An exposed β-strand poses a double chemical problem: its backbone needs hydrogen-bond partners in the proper register, while the nonpolar side chains around it need cover from water. The target here, an avian dynein light chain, offers such a surface to an 88-residue minibinder. All structures below are computed, and each outcome reflects a predicted interface score rather than a measured affinity.

Target sequence: MGDQKAVIKDTDMSEEMQQEAVDCAILALEKYNVEKEIAALIKREFEKKYSPTWHCIVGRKFGSYVSHETKHFIFFLVRGVNILLFKAG

Starting binder: MDEFSRPYSKRKKGALAIVYGEDQNGNFWVKFIGKSPNGPIYEDEEKPVKSREELLEALKEILEKVKKYFPDDKEAIEALEKVIKKLQ

In silico complex, binder last:
């Protein structure tokens, strides 16, 4: 409970994939301080496991419209940053 | 500025994503991905823009590309028009 909790804002992923996204984001946040580096790590890990092409955006404040592959989208908040992760293309 | 509008979208041929935001220094940025099956491919890096007005112009340019290459994606067109109206 507590400091590792993620707030899932929107998703169509399975529960397992949601947990993988959150865990990956926490590890990326522990390793990097730059939003683009955090996003790049998450993108690489998901492309290794679930094949290209993934897109990841990490930031404080952004809006989006995304068309994505079914069951491959998540938008969540963890440790003060918003993370958008989806497969498209 | 609204943080999100994401219509729940089924699989479509190609890819379409528009993301826009504000970095920690207060600068705006925009990212556009548009991979039409029979048209040009846009896979832009996040592009910093210097002002709210430049962000608005970038979104208007993206809207014109969406209307041209993704005309059947009414949800995307409506979402972009709504954001553009709010930024004006």
């Amino acid at each position: 409970m507590g400091d590792q909790k993620a707030v899932i804002k929107d998703t169509d992923m399975s529960e397992e994939m949601q947990q993988e996204a959150v865990d990956c984001a926490i590890l990326a946040l522990e390793k990097y301080n730059v939003e683009k580096e955090i996003a790049a790590l998450i993108k690489r890990e998901f492309e290794k496991k679930y094949s290209p092409t993934w897109h990841c955006i990490v930031g404080r404040k952004f809006g989006s419209y995304v068309s994505h592959e079914t069951k491959h989208f998540i938008f969540f908040l963890v440790r003060g940053v918003n993370i958008l992760l989806f497969k498209a293309g | 500025m609204d943080e999100f509008s994401r219509p729940y979208s089924k699989r479509k041929k190609g890819a379409l994503a528009i993301v826009y935001g504000e970095d920690q220094n207060g600068n705006f940025w925009v990212k556009f991905i548009g991979k039409s099956p029979n048209g040009p491919i846009y896979e832009d890096e996040e592009k910093p823009v210097k002002s709210r007005e430049e962000l608005l112009e970038a979104l208007k340019e993206i809207l014109e590309k969406v209307k041209k290459y993704f005309p059947d994606d009414k949800e995307a067109i409506e979402a972009l028009e709504k954001v553009i109206k709010k930024l004006q």

Initially, the binder's second strand pairs with the target, with backbone hydrogen bonds from L16, I18, Y20 and E22 to target S67, Y65, G63 and K61. Target residues are always identified as such; all others belong to the binder. Each design is made from, and compared with, the current lead, beginning with the starting binder.

What happens with D23M/A76S, in the second strand and second helix?

Prediction: The design is far inferior by the score. D23 has no steady target contact, while A76 rests against target Y65; after the edits, the binder cannot be placed reliably. A polar serine may suit that aromatic ring poorly, but its effect cannot be separated from that of D23M.

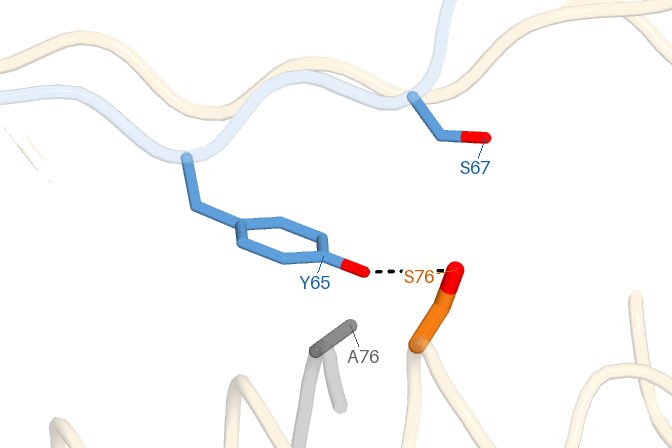
A76S beside target Y65 and S67, with the old side chain gray, the new one orange and target residues blue. Each close-up shows one of several predicted models, with close polar atoms joined by dashes; the text counts only contacts that most of the models share.

How does L16E/Y20F, both in the second strand, affect the complex?

Prediction: The pair is predicted to destabilize it greatly. L16 and Y20 pair with the backbone at target S67 and G63, and Y20 also lies against that glycine. The edited binder has no dependable placement. Glutamate's charge and weaker strand preference may disturb the pairing, although the lost tyrosine hydroxyl could also matter.

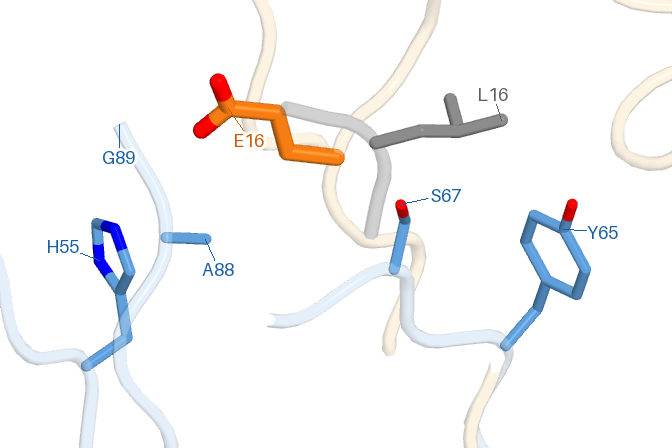
L16E near target H55, Y65, S67, A88 and G89.

What follows from L16N/E22R, at opposite ends of that pairing?

Prediction: Predicted binding is sharply reduced. Backbone bonds from L16 to target S67 and from E22 to target K61 give way to an uncertain pose. Asparagine is a poor strand former, and arginine could repel the target lysine, so either edit may be responsible.

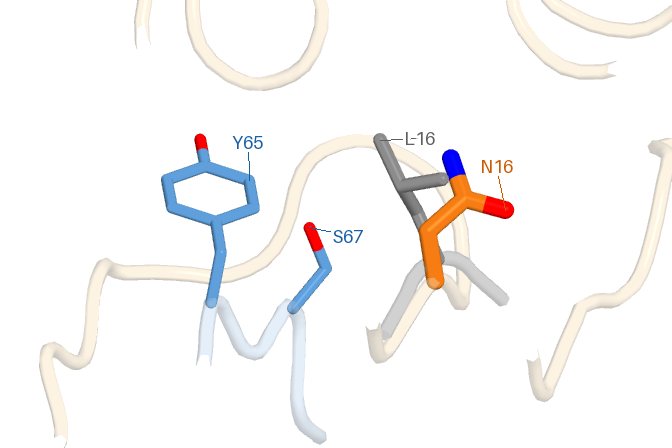
L16N beside target Y65 and S67.

What does V19M do in the middle of the second strand?

Prediction: It is predicted to improve binding, and the design becomes the current lead. Valine contacts target I57, F62 and S64, whereas methionine contacts target I57, V66 and F86. The longer, flexible side chain probably fills this hydrophobic patch more fully. Binder Q24 also gains a hydrogen bond to the backbone of target E35.

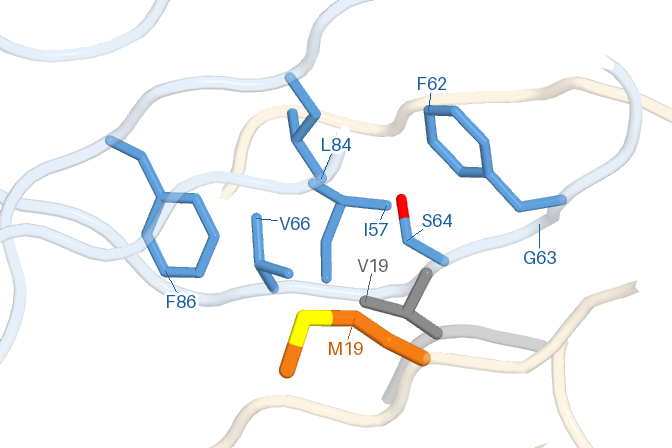
V19M among target I57, F62, S64, V66, L84 and F86.

With M19 in place, how does E22D fare?

Prediction: It is predicted to impair binding. E22 meets target K61 through a backbone hydrogen bond, packing and a salt bridge, but aspartate only grazes that lysine. Since the charge is unchanged, the likely cause is aspartate's shorter reach or lower strand preference.

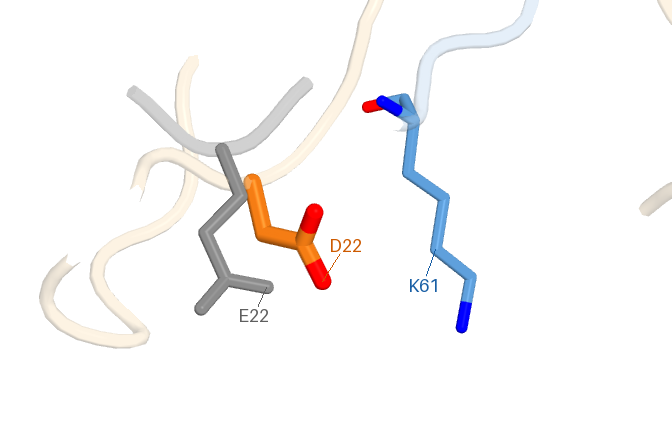
E22D beside target K61.

What is the effect of E3K/D23N, in the N-terminal loop and second strand?

Prediction: The design is inferior by the score. Position 3 only brushes the target with either side chain, and position 23 gives up a faint contact with target E35. Elsewhere, M19 trades target F86 for target S64, E22 loses packing against target K61, and Q24 loses a hydrogen bond to target N33. These indirect changes may explain the result, but neither edit is isolated.

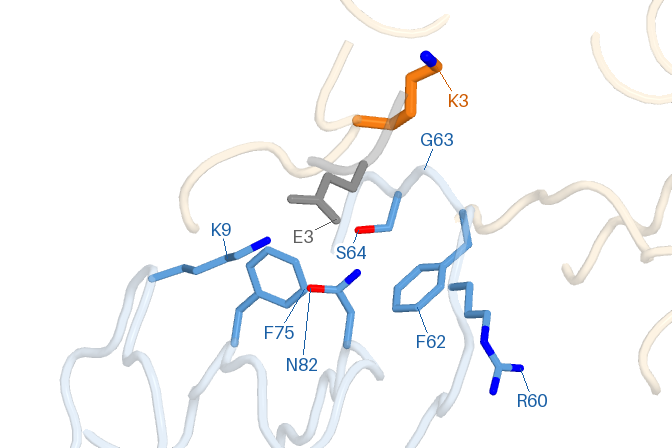
E3K near target K9, R60, F62, G63 and S64.

How does P7Y/L16S, with one edit in each of the first two strands, compare?

Prediction: It is predicted to be very harmful. P7 sits against target H68 and F73, while tyrosine merely skims target S64 in a shifted pose. S16 keeps the backbone pairing with target S67 but loses a further hydrogen bond to it, and M19 leaves target F86. Tyrosine may be too bulky here, though serine could share the blame.

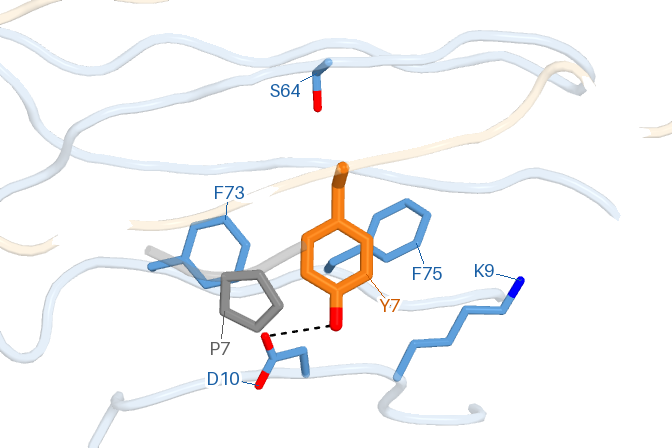
P7Y near target S64, F73 and F75, with the old binder laid onto the new pose.

What comes of M19E/E75D, in the second strand and second helix?

Prediction: Predicted binding is reduced. E19 retains target I57 but loses target V66 and F86, as does A17 when the pose shifts. Position 75 stays against target Y65. Placing a carboxylate in a hydrophobic patch is the more plausible cost, although the edits arrive together.

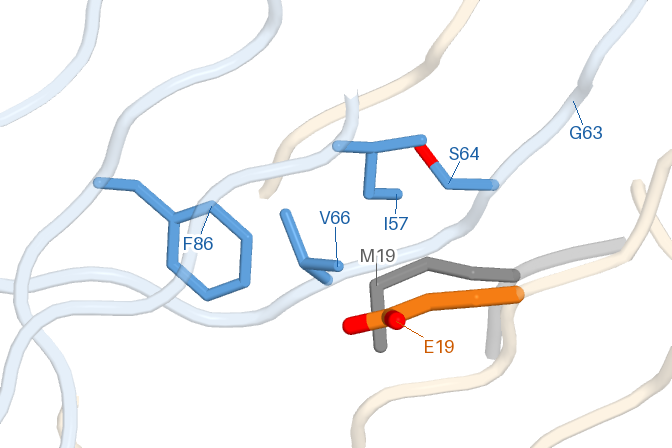
M19E among target I57, S64, V66 and F86.

What happens with S5Y/P7V, where the N-terminal loop enters the first strand?

Prediction: The pair is predicted to stabilize the complex, and both edits join M19 in the current lead. S5 hardly reaches target S64, whereas tyrosine lies against target K61 and F62. Position 7 moves from target H68 and F73 to target F62 and F75. In the shifted pose, R6 and Y8 gain backbone bonds to target S64, and S9 meets target F73, though I18 and A79 lose packing against target Y65. Replacing proline with strand-favoring valine plausibly helps the first strand pair while tyrosine adds surface, but the credit cannot be divided.

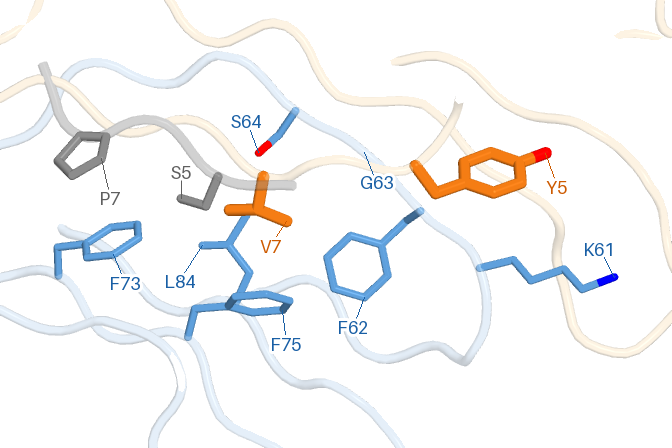
S5Y and P7V near target K61, F62, S64, F73 and F75, with the old binder overlaid on the new pose.

How does this current lead respond to Y5T?

Prediction: The edit is predicted to be harmful. Threonine forms a backbone bond with target F62 but lacks tyrosine's packing against target K61 and F62. V7 also loses target F62, and K12 loses its backbone bond to target H68. The ring seems to be worth more than the added hydrogen bond.

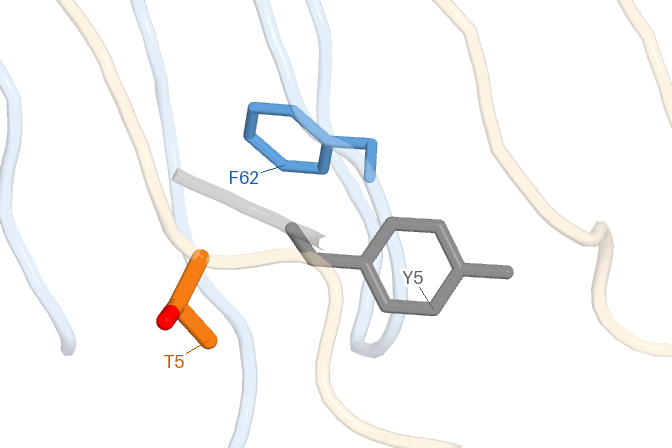
Y5T beside target F62, with the old binder overlaid on the new pose.

What does K10F/M19K do to the design?

Prediction: It is predicted to impair binding severely. In the first strand, K10 contacts target Y65 and pairs with target V66 and H68; in the second, M19 nestles among target I57, S64, V66 and F86. No trustworthy arrangement emerges after the edits. Burying lysine's charge is a likely penalty, echoing M19E, but K10F may contribute.

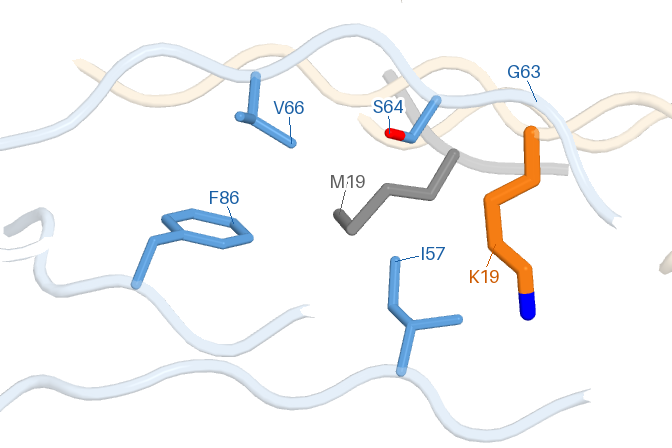
M19K among target I57, S64, V66 and F86.

What if M19V restores the starting residue?

Prediction: The design is inferior by the score. Valine keeps target I57 and S64 and picks up target F62, but does not reach target V66 or F86. The bond from Q24 to target E35 disappears too. This reversal supports the value of methionine's length in a second background.

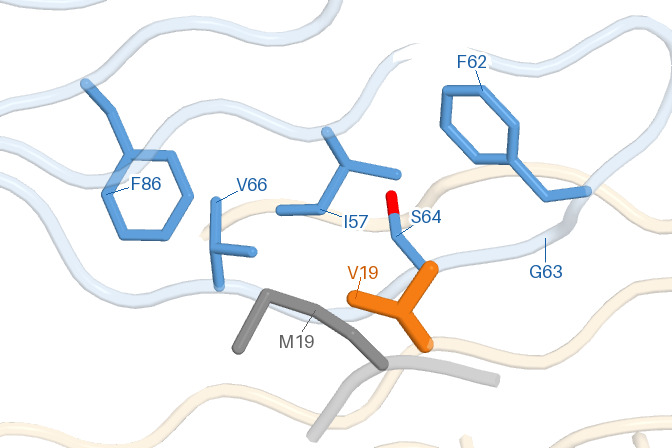
M19V among target I57, F62, S64, V66 and F86.

How does E75L, in the second helix, fare?

Prediction: It is predicted to destabilize the complex. Both side chains lie against target Y65, so the local contact does not explain the result. The pose shifts: Y8 and S9 gain contacts, but Y5 leaves target K61 and F62, and V7 also leaves the latter. Those losses may outweigh the gains.

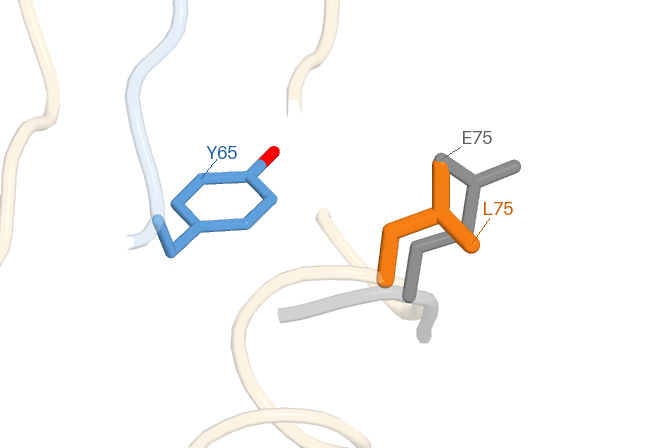
E75L beside target Y65.

What follows from K10R, in the first strand?

Prediction: Predicted binding is reduced. Lysine's contact with target Y65 and backbone bonds to target V66 and H68 give way to packing against target H68 alone. Neighboring R11 also loses its salt bridge to target D12. Arginine preserves the charge, but its broader tip may fit poorly with the strand pairing.

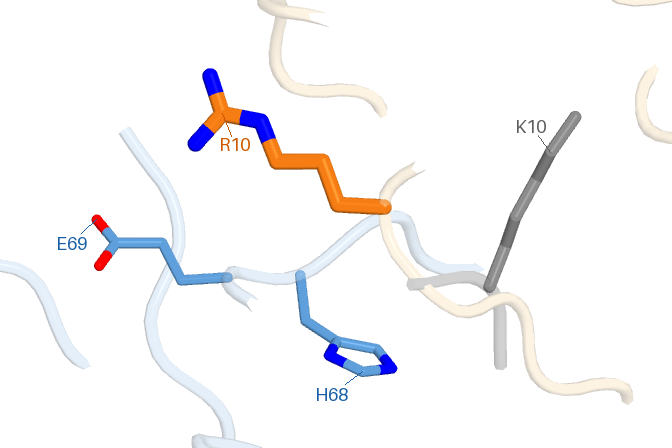
K10R near target H68 and E69, with the old binder overlaid on the new pose.

What is the outcome of Y5T/G39E, which combines a loop edit with one in the fourth strand?

Prediction: The design is far inferior by the score. The pose shifts, T5 bonds to the backbone of target S64 in place of tyrosine's packing, and V7 loses target F62 and F75. Position 39 has no steady target contact before or after. Because Y5T alone costs less, G39E appears to add harm, perhaps by straining the binder's own fold.

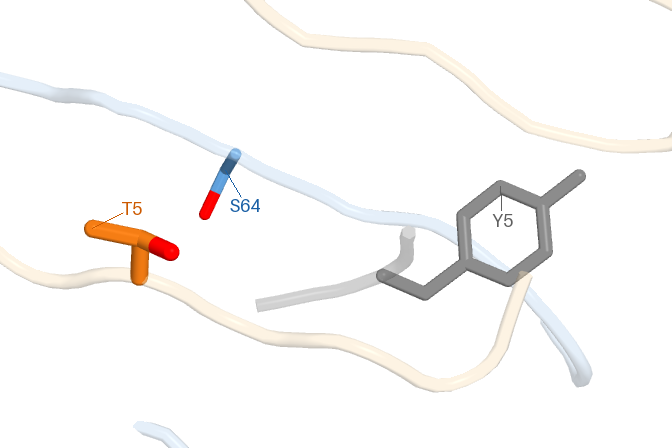
Y5T beside target S64, with the old binder overlaid on the new pose.

How does Y5V, a nonpolar option for the same loop, compare?

Prediction: It is predicted to impair binding. Valine gives up target K61 and F62 for a glancing contact with target G63. Backbone bonds from Y8 to target S64 and from K10 to target V66 are lost as well. Together with Y5T, this suggests that a short, branched side chain is insufficient here, whether polar or not.

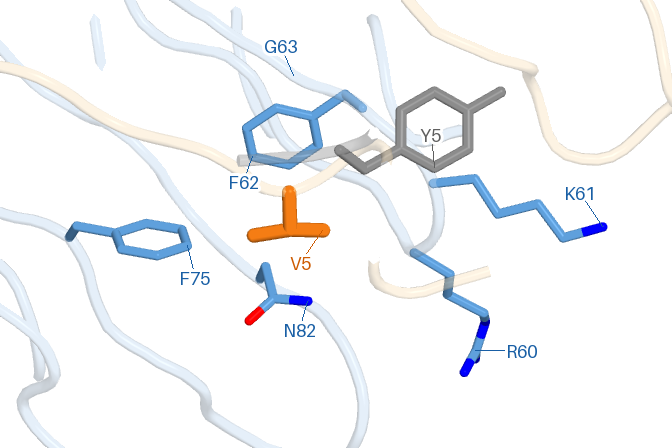
Y5V near target R60, K61, F62 and G63.

What happens with F4L/G21E, in the N-terminal loop and second strand?

Prediction: Predicted binding is greatly reduced, and the binder's position becomes uncertain. Beforehand, F4 only brushes target G63, and G21 does the same with target K61 and F62, so lost contacts explain little. Glycine may occupy a spot with no room for a charged side chain, though F4L cannot be excluded.

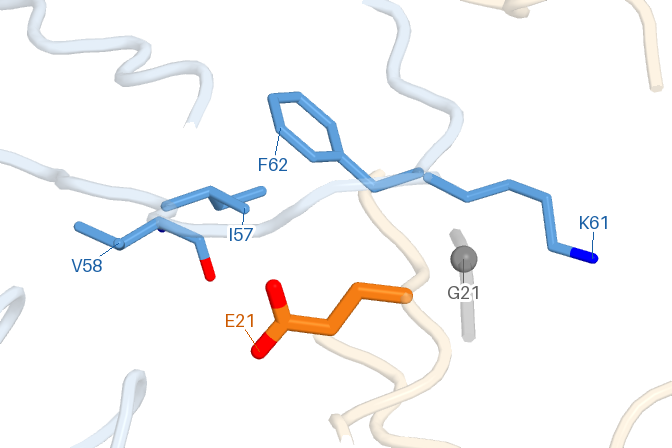
G21E near target I57, V58, K61 and F62.

What results when Y5Q/Y20M replaces two tyrosines with flexible side chains?

Prediction: The pair is predicted to destabilize the complex strongly. Q5 only skims target G63 and S64, leaving target K61 and F62. M20 keeps its backbone bond to target G63 but loses the packing there, and Y8 no longer pairs with target S64 and V66. Both rings may help seat the strands, but their separate contributions are unresolved.

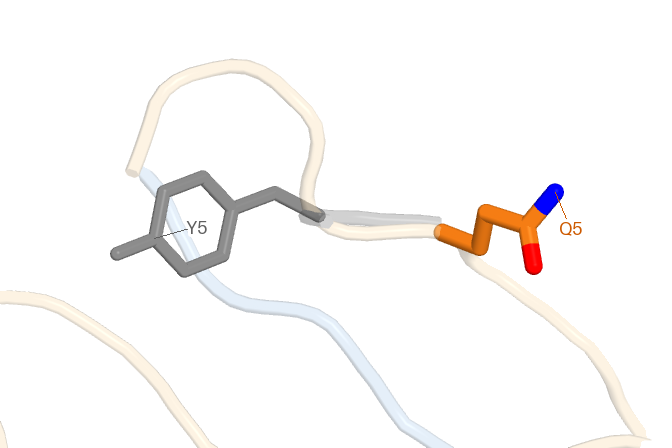
Y5Q, with the old binder overlaid on the new pose and no target residue close enough to draw.

The best design overall carries S5Y/P7V/V19M. It is far superior to the starting binder by the score, and its interface is predicted with confidence.

Final binder: MDEFYRVYSKRKKGALAIMYGEDQNGNFWVKFIGKSPNGPIYEDEEKPVKSREELLEALKEILEKVKKYFPDDKEAIEALEKVIKKLQ

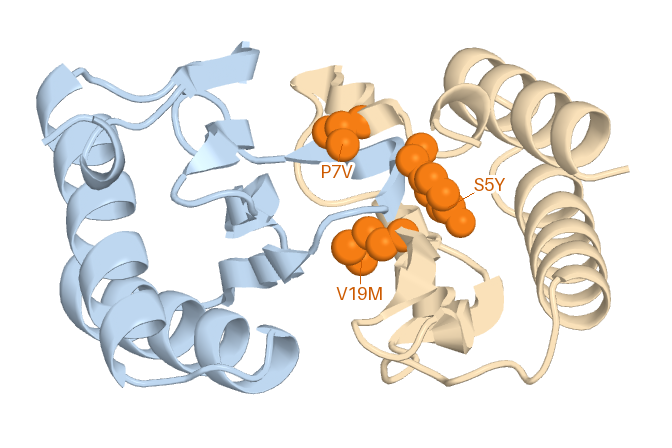
The whole final complex, with the target pale blue, the binder pale orange and the side chains of S5Y, P7V and V19M as orange spheres.

The predictions favor a binder that pairs two strands with this target. R6, Y8, K10 and the adjoining K12 bond to the backbone along target S64 to H68, while L16, I18, Y20 and E22 do so along target K61 to S67. Around them, W29 covers target I57 and F62, R11 forms a salt bridge with target D12, and D73, E75 and A76 gather at target Y65.

The clearest predicted preferences are for a long, nonpolar methionine at 19, reaching target V66 and F86, and an aromatic tyrosine at 5, against target K61 and F62. Glutamate is favored over aspartate at 22, lysine over arginine at 10, and glutamate over leucine at 75. Valine at 7, leucine at 16, tyrosine at 20, alanine at 76 and glycine at 21 and 39 have support only from combined edits. The predictions argue against charge at 19, short side chains at 5, and even conservative substitutions that loosen the backbone pairing.